# Shaping a nanobody against a 3-oxoacyl-ACP synthase

A tyrosine on one of the target's helices formed the landmark of this binding site. Around it lay isoleucines, a methionine and a phenylalanine, bordered by charged side chains. The target was a sequence from a *Bacillus cereus* group 3-oxoacyl-ACP synthase, possibly a single domain, and the binder was a 122-residue nanobody.

Target sequence: MGINELIEEQTKIKRPILTPEEQEIIEKKIIDSYTSESEILLTYFEDGRLLTCYMTVVNMNSLKRSITCTDPYHNKIKINFKDIIHIQ

Starting nanobody: QVQLAESGGGLVQAGGSLRLSCAASGRTFDLDFLGWFRQAPGKERDFVAGIVELFESPYYADSVKGRFTITRDNYKNTLYLQMDSLKPEDTAVYYCKGKGSESGSGKPENVWGQGTLVTVSS

Predicted complex (target, then binder):
């Protein structure tokens, strides 16, 4: 294990726990992005880290409880709903 | 293609009630979002209420919470907006909007109705 890998292991966090109020705000902003095709600044949990990127919600999957977004580079990114932590 | 048609608008006195209907016709498909928007003269269309398949509860604009109720009848393919305790500021053209895709058909599409006028007099 190299020193960079050891540092990354020490800085990983657990998935944040959201309040019901925070969850409701996130849901409203997802709806607005999907229906208005508007860009949002989305923070999500992945592999012990929080990642923040501009995204537009382009699809939803209620069975898998996930959304599909596009980033400014036109990559499609699927994000499980439980991993969405904050939307500015 | 799917088409949305609103009805139930009209003239009502403040404090009164109206029920709007939005009938879906054409091929059936999964709508991820189905809801109501409104546009007052000289203003942009504003969200009023919506139902999203991904989430369990209906969503309402703060200005209508407690006064409006959105419901969906899947047998009739009809979305309803019960509007109670109406105020003059609720005066607008009300539009039904859907977004979704036919089962597995790809990119979701937006569908708008033609609108129904609601006028609330003081």
């Amino acid at each position: 294990m190299g020193i960079n890998e050891l540092i990354e292991e020490q800085t990983k966090i657990k998935r944040p726990i959201l309040t019901p109020e925070e969850q409701e705000i996130i849901e409203k902003k997802i709806i607005d992005s999907y229906t208005s095709e508007s860009e949002i600044l989305l923070t999500y949990f992945e592999d012990g880290r929080l990642l923040t990127c501009y995204m537009t919600v382009v699809n939803m999957n209620s069975l898998k409880r996930s959304i599909t977004c596009t980033d400014p580079y036109h990559n499609k990114i699927k994000i499980n709903f439980k991993d969405i932590i904050h939307i500015q | 293609q799917v088409q949305l048609a609103e009805s139930g608008g009209g003239l009502v006195q403040a404090g009164g009630s109206l029920r709007l209907s939005c009938a879906a016709s054409g091929r059936t498909f999964d709508l991820d979002f189905l809801g109501w928007f409104r546009q007052a003269p000289g203003k942009e269309r504003d969200f009023v209420a919506g139902i999203v398949e991904l989430f369990e509860s209906p969503y309402y604009a703060d200005s209508v919470k407690g006064r409006f109720t959105i419901t969906r009848d899947n047998y009739k393919n009809t979305l309803y907006l019960q509007m109670d305790s109406l105020k003059p500021e609720d005066t607008a053209v009300y539009y039904c909007k859907g977004k979704g895709s036919e089962s597995g058909s790809g990119k979701p599409e937006n569908v708008w109705g033609q609108g129904t006028l609601v006028t609330v007099s003081s």

All structures and binding outcomes here were predicted by computer, and none was measured. Residues are numbered sequentially along each chain, without an antibody numbering scheme.

At the start, the binder's CDR1 and CDR3 loops flanked target Tyr34, while CDR2 covered the hydrophobic patch around target Ile31 and Met60. Each candidate applied one or more swaps to the running best.

## L54D

Judged against the starting design, L54D conferred greatly diminished predicted binding. In CDR2, Leu54 had rested against target Met60 and Arg65, hydrogen-bonding to the latter through its backbone. The variant could not be placed reliably. Despite the nearby arginine, a short, charged aspartate probably made a poor substitute for nonpolar packing.

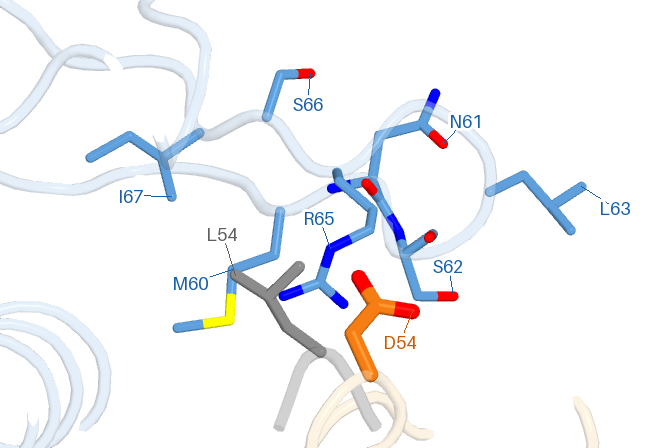
L54D is overlaid on the earlier pose near target Met60 and Arg65, with the old side chain gray, the new one orange and target residues blue. Only one of the repeated predictions is pictured each time, with dashes for its possible hydrogen bonds; only those that persist from model to model count as bonds in the text.

## S57K

For S57K, the predicted verdict was improved binding. Ser57 in CDR2 had made no lasting contact, whereas lysine reached target Glu27 and formed a salt bridge. That added charge pair plausibly explained the gain, and the candidate became the running best.

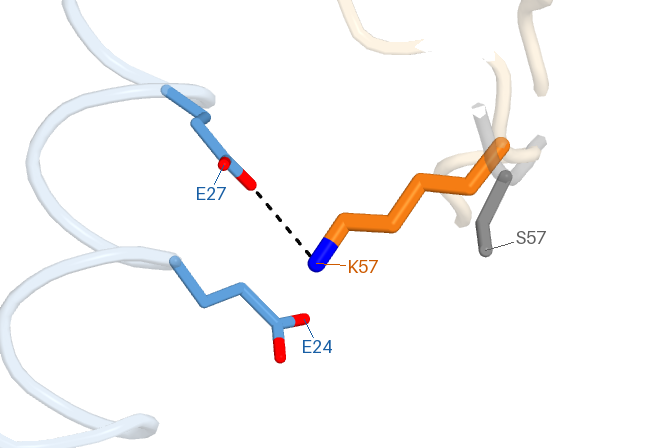
S57K is shown with target Glu24 and Glu27.

## D32K, L54F and S105R

Binding under D32K, L54F and S105R was predicted to be roughly preserved. In CDR1, Lys32 kept the aspartate's packing on target Tyr34 but lost its hydrogen bond to that residue and its contact with Met60. Phe54 retained the leucine's contacts and spread to target Asn61, Ser62, Ser66 and Phe81. Position 105 in CDR3 stayed unengaged, and binder Lys65 lost its salt bridge to target Glu24. Gains and losses may have cancelled, and the swaps were not kept.

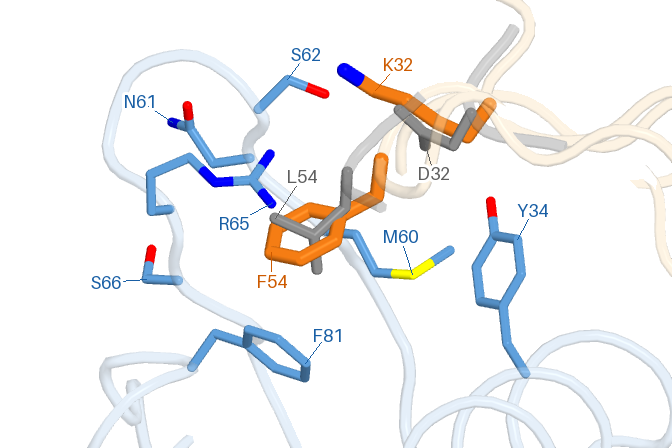
L54F and D32K are shown with target residues including Tyr34, Met60 and Phe81.

## D32T, K57L and P108F

Against the running best, D32T, K57L and P108F were predicted to leave a much poorer binder. No dependable pose emerged. Leucine could not sustain the salt bridge to target Glu27, threonine altered a partner of target Tyr34, and phenylalanine added bulk where CDR3's Pro108 had grazed target Val58 and Asn59. Any of these might have contributed, and all were dropped.

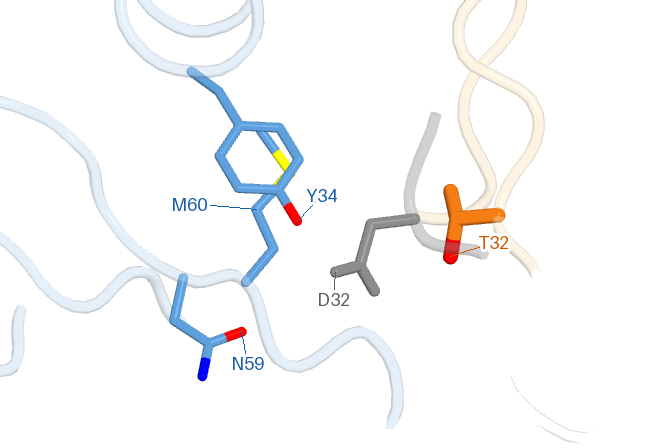
D32T is overlaid on the earlier pose beside target Tyr34, Asn59 and Met60.

## K107I

The K107I variant showed poorer predicted binding and was set aside. Neither side chain at this CDR3 position steadily touched the target, so local contacts offered no explanation. Elsewhere, binder Phe33 left target Ile31, and binder Lys65 and Lys99 lost their salt bridges to Glu24 and Glu37, suggesting an indirect shift.

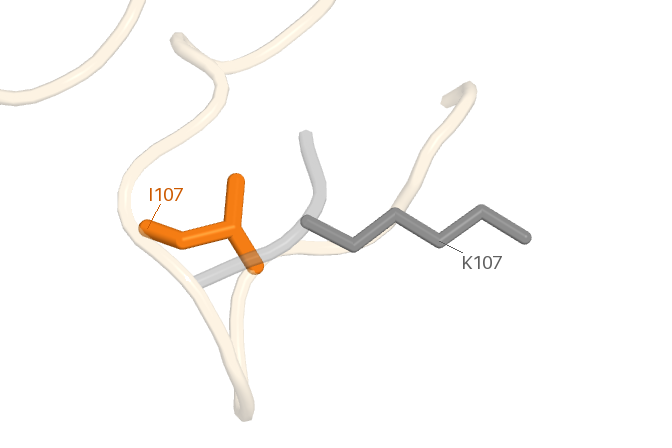
K107I is shown with the old binder overlaid on the new pose and no target residue near enough to draw.

## E53H, P108H and N110Y

Put simply, E53H, P108H and N110Y made the modelled binder stick less tightly. His53 in CDR2 still lay against target Ser62, but His108 found no partner, and Tyr110 in CDR3 traded a hydrogen bond to target Glu37 for a glancing touch on Val58. Binder Asp32 moved from target Tyr34 to Ser62, and binder Phe33 left Ile31. New packing between binder Phe47 and target Thr35 apparently did not compensate, and the running best stood.

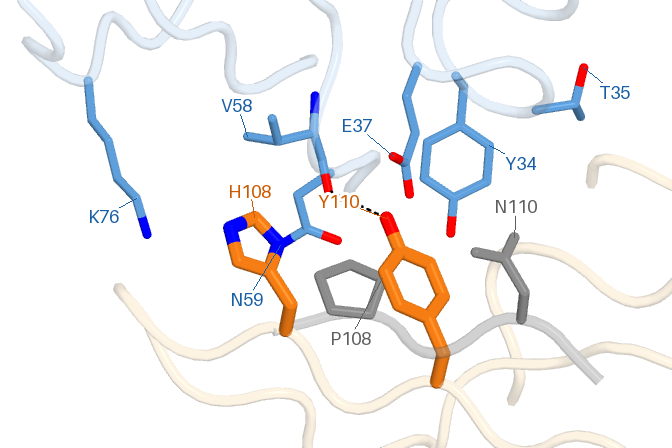
P108H and N110Y are shown with target residues including Glu37, Val58 and Asn59.

## F33L, V52R and G106Y

Judged against the running best, F33L, V52R and G106Y conferred sharply diminished predicted binding, with no reliable pose. Phe33 in CDR1 had covered target Ile31, Tyr34 and Thr35, and Val52 in CDR2 had nestled against Ile31 and Met60. Gly106 in CDR3 had been unengaged. A long, charged arginine on that hydrophobic patch was a plausible culprit, though it was not tested alone. The candidate was discarded.

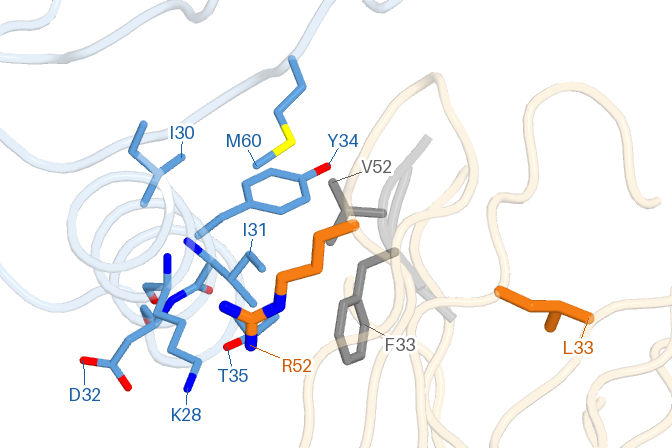
V52R and F33L are overlaid on the earlier pose near target Ile31, Tyr34, Thr35 and Met60.

## D32Y, F33H and L54F

For D32Y, F33H and L54F, the predicted verdict was greatly weakened binding. The pose was too uncertain to interpret, and nothing was retained. Because Phe54 had been tolerated before, suspicion fell on CDR1, where tyrosine added bulk beside target Tyr34 and histidine offered target Ile31 a more polar ring.

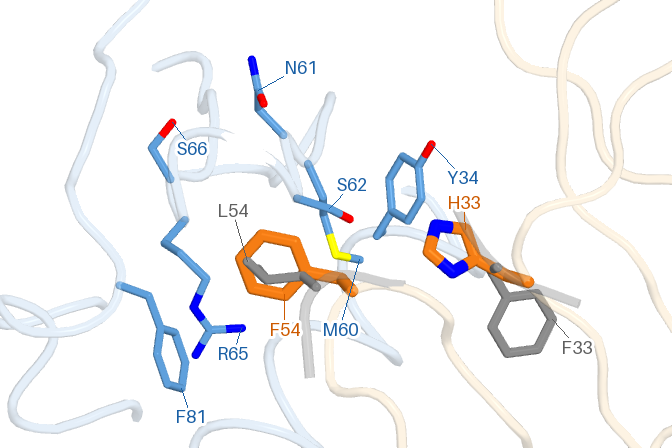
L54F and F33H are shown with target residues including Tyr34, Met60 and Arg65.

## F55L

Binding under F55L was predicted to be severely impaired. Phe55 in CDR2 had fitted among target Glu27, Ile30, Ile31 and Phe81. Leucine no longer reached Ile30, and binder Asp32 lost contact with target Met60. Hydrophobicity alone thus seemed insufficient: the pocket appeared to require the ring's size and shape. Phe55 stayed.

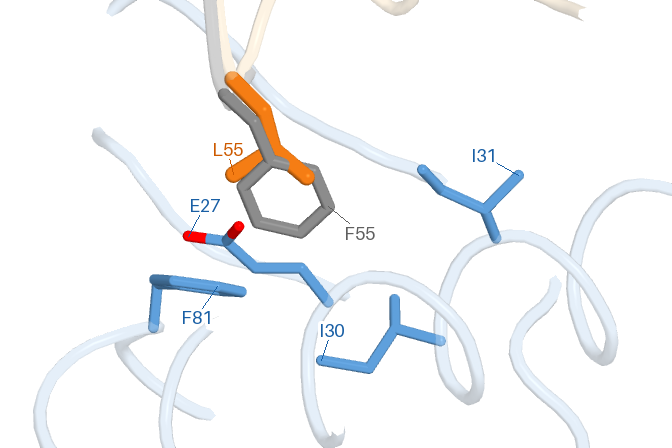
F55L is shown among target Glu27, Ile30, Ile31 and Phe81.

## S105R

Against the running best, S105R was predicted to leave the binder essentially unchanged. Neither serine nor arginine engaged the target, so the extra charge presumably had nothing to pair with. The swap was not adopted from this candidate.

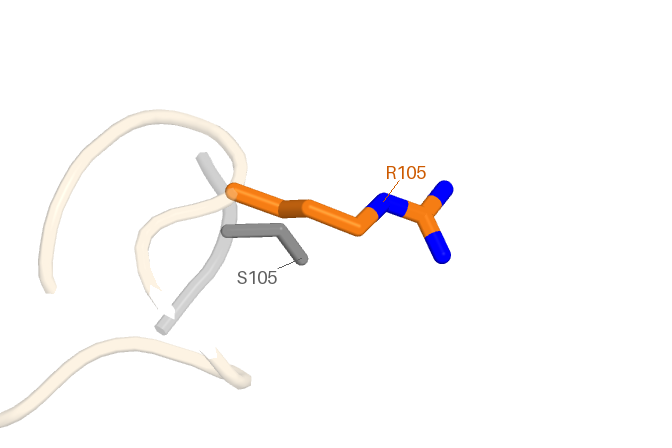
S105R is shown with no target residue close enough to draw.

## D32W, E53Q and F55I

The D32W, E53Q and F55I variant showed far poorer predicted binding. It yielded no trustworthy pose and was dropped. Tryptophan might have crowded target Tyr34 and Met60, while glutamine removed a charge beside target Ser62. Given the F55L result, losing the ring at position 55 could have been enough by itself.

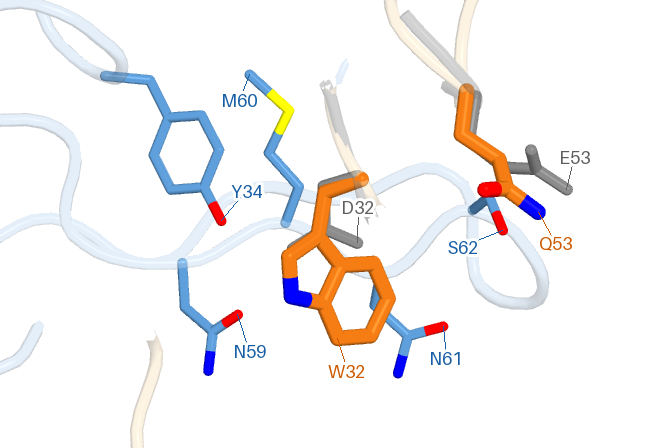
D32W and E53Q are overlaid on the earlier pose near target Tyr34, Met60 and Ser62.

## D32K, S105R and P108D

Put simply, D32K, S105R and P108D made the modelled binder stick more tightly. Lys32 packed against target Tyr34 and Met60 and hydrogen-bonded to Asn59. Asp108, replacing a marginally engaged proline, lay against Tyr34 and supplied the hydrogen bond that Asp32 had formerly made to it. Arg105 remained unengaged and had been neutral alone, so the gain probably came from the other swaps, singly or together. This candidate became the running best.

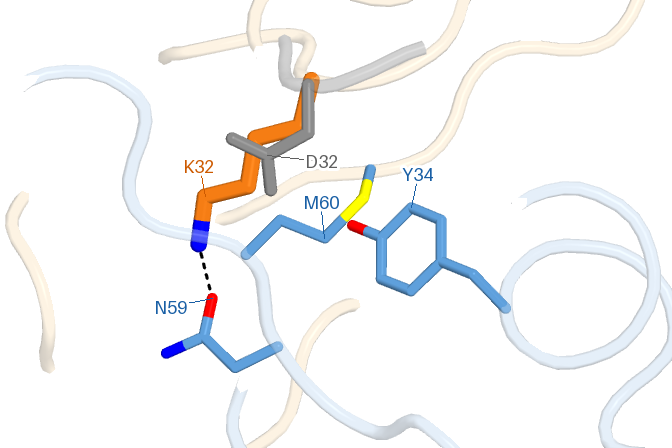
D32K is shown with target Tyr34, Asn59 and Met60.

## G104R, K107I and N110S

Judged against the running best, G104R, K107I and N110S conferred improved predicted binding. Within CDR3, Arg104 found no steady partner and Ser110 gave up the hydrogen bond to target Glu37, but Ile107 now packed against target Val58. The backbones of binder Arg105 and Gly106 bonded to target Lys76 and Asn59, respectively. Binder Lys32 left Tyr34 and gained a hydrogen bond to the Met60 backbone.

CDR3 seemed to have settled against the target's strands. K107I alone had been unfavorable on an earlier background, so its effect may have depended on its neighbors, and no single swap could be credited. All three were carried forward.

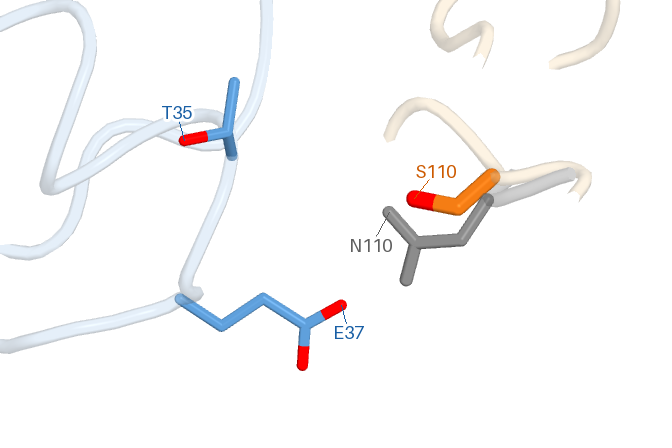
N110S is shown with target Thr35 and Glu37.

## F55W, K57R and Y59K

For F55W, K57R and Y59K, the predicted verdict was much weaker binding. Trp55 touched the same pocket residues as phenylalanine, but Arg57 lost the salt bridge to target Glu27. Lys59, also in CDR2, took up that pairing while forfeiting the tyrosine's hydrogen bond to Glu27 and its packing on target Lys28. Binder Lys32 and Gly106 also lost contacts. Retaining a salt bridge apparently could not offset the altered fit, and the swaps were rejected.

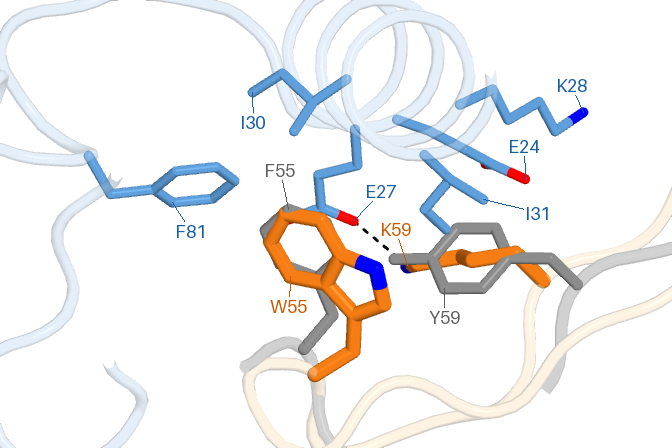
F55W and Y59K are shown with target residues including Glu27, Lys28, Ile31 and Phe81.

## F29D, L54F and E102N

Binding under F29D, L54F and E102N was predicted to stay about level. Positions 29 in CDR1 and 102 in CDR3 were unengaged before and after. Phe54 extended to target Asn61, Ser62 and Phe81, and CDR3 gained contacts with target Lys76 and Glu37. However, binder Lys32 and Val52 left Met60, and binder Glu53 no longer packed on Ser62. The larger ring may simply have redistributed the packing, and the running best was retained.

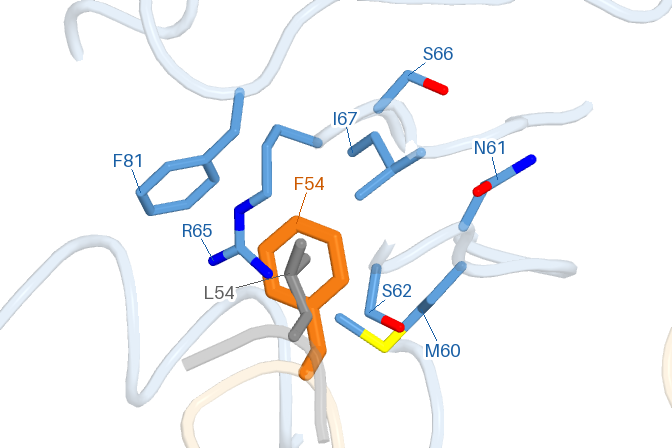
L54F is shown with target residues including Met60, Ser62, Arg65 and Phe81.

## F55G, K99R and D108S

Against the running best, F55G, K99R and D108S were predicted to leave a far poorer binder. No credible pose was found, and the candidate was discarded. Glycine removed the pocket-filling ring, and serine shortened a partner of target Tyr34 and Asn59. Arginine replaced CDR3's Lys99, which had held target Tyr34 and Glu37. The separate effects could not be resolved.

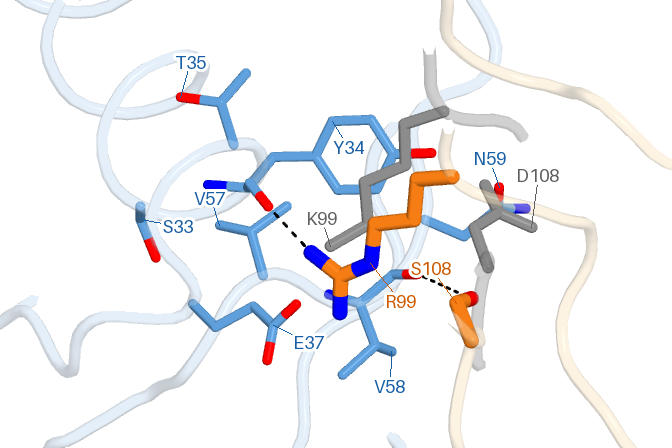
K99R and D108S are shown with target residues including Tyr34, Glu37 and Asn59.

## D108S

The D108S variant showed much poorer predicted binding and was not kept. Asp108 had packed against and hydrogen-bonded to target Tyr34 and Asn59, while pairing backbone to backbone with Val58. Serine merely brushed target Glu37. Binder Lys32 shifted from Asn59 and Met60 to Tyr34, and a new salt bridge from binder Glu102 to target Lys76 did not rescue the result. On this background, the aspartate appeared to anchor CDR3.

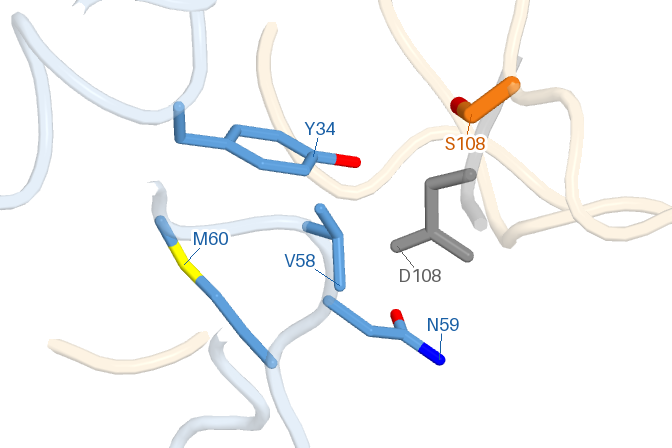
D108S is shown with target Tyr34, Val58, Asn59 and Met60.

## The resulting design

The overall best carried D32K, S57K, G104R, S105R, K107I, P108D and N110S. It was predicted to bind far better than the starting nanobody, with a confidently modelled interface.

Final nanobody: QVQLAESGGGLVQAGGSLRLSCAASGRTFDLKFLGWFRQAPGKERDFVAGIVELFEKPYYADSVKGRFTITRDNYKNTLYLQMDSLKPEDTAVYYCKGKGSESRRGIDESVWGQGTLVTVSS

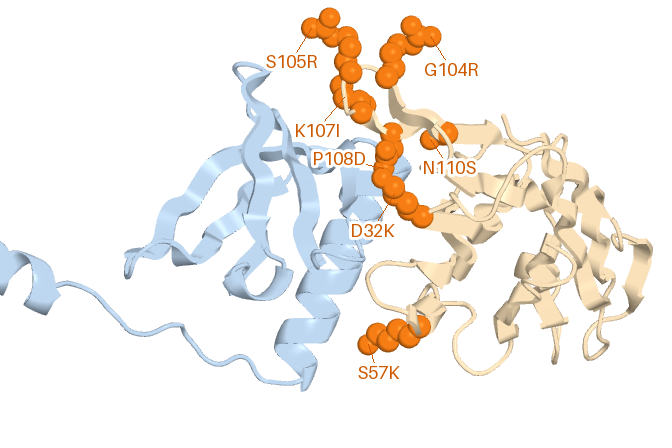
The final complex is shown with the target pale blue, the binder pale orange and the changed side chains as orange spheres.

## What this target wants from a binder

The predictions favored a hydrophobic center in CDR2. Binder position 55 called for phenylalanine among target Ile30, Ile31 and Phe81, and position 54 for a nonpolar side chain against Met60, with leucine sufficient. Binder Phe33, Val52 and Tyr59 appeared worth keeping, although they were changed only in combinations.

Around that center, the predictions favored well-placed polar partners: binder Lys57 for target Glu27, and Asp108 for Tyr34 and Asn59. The best design also set binder Lys32 against Asn59 and Met60, Lys99 against Tyr34 and Glu37, and Ile107 against Val58.

The clearest changes to avoid were aspartate at position 54, a smaller side chain at 55, and serine in place of Asp108. Added contacts brought no predicted gain when they displaced others, and neither did an added charge without a partner.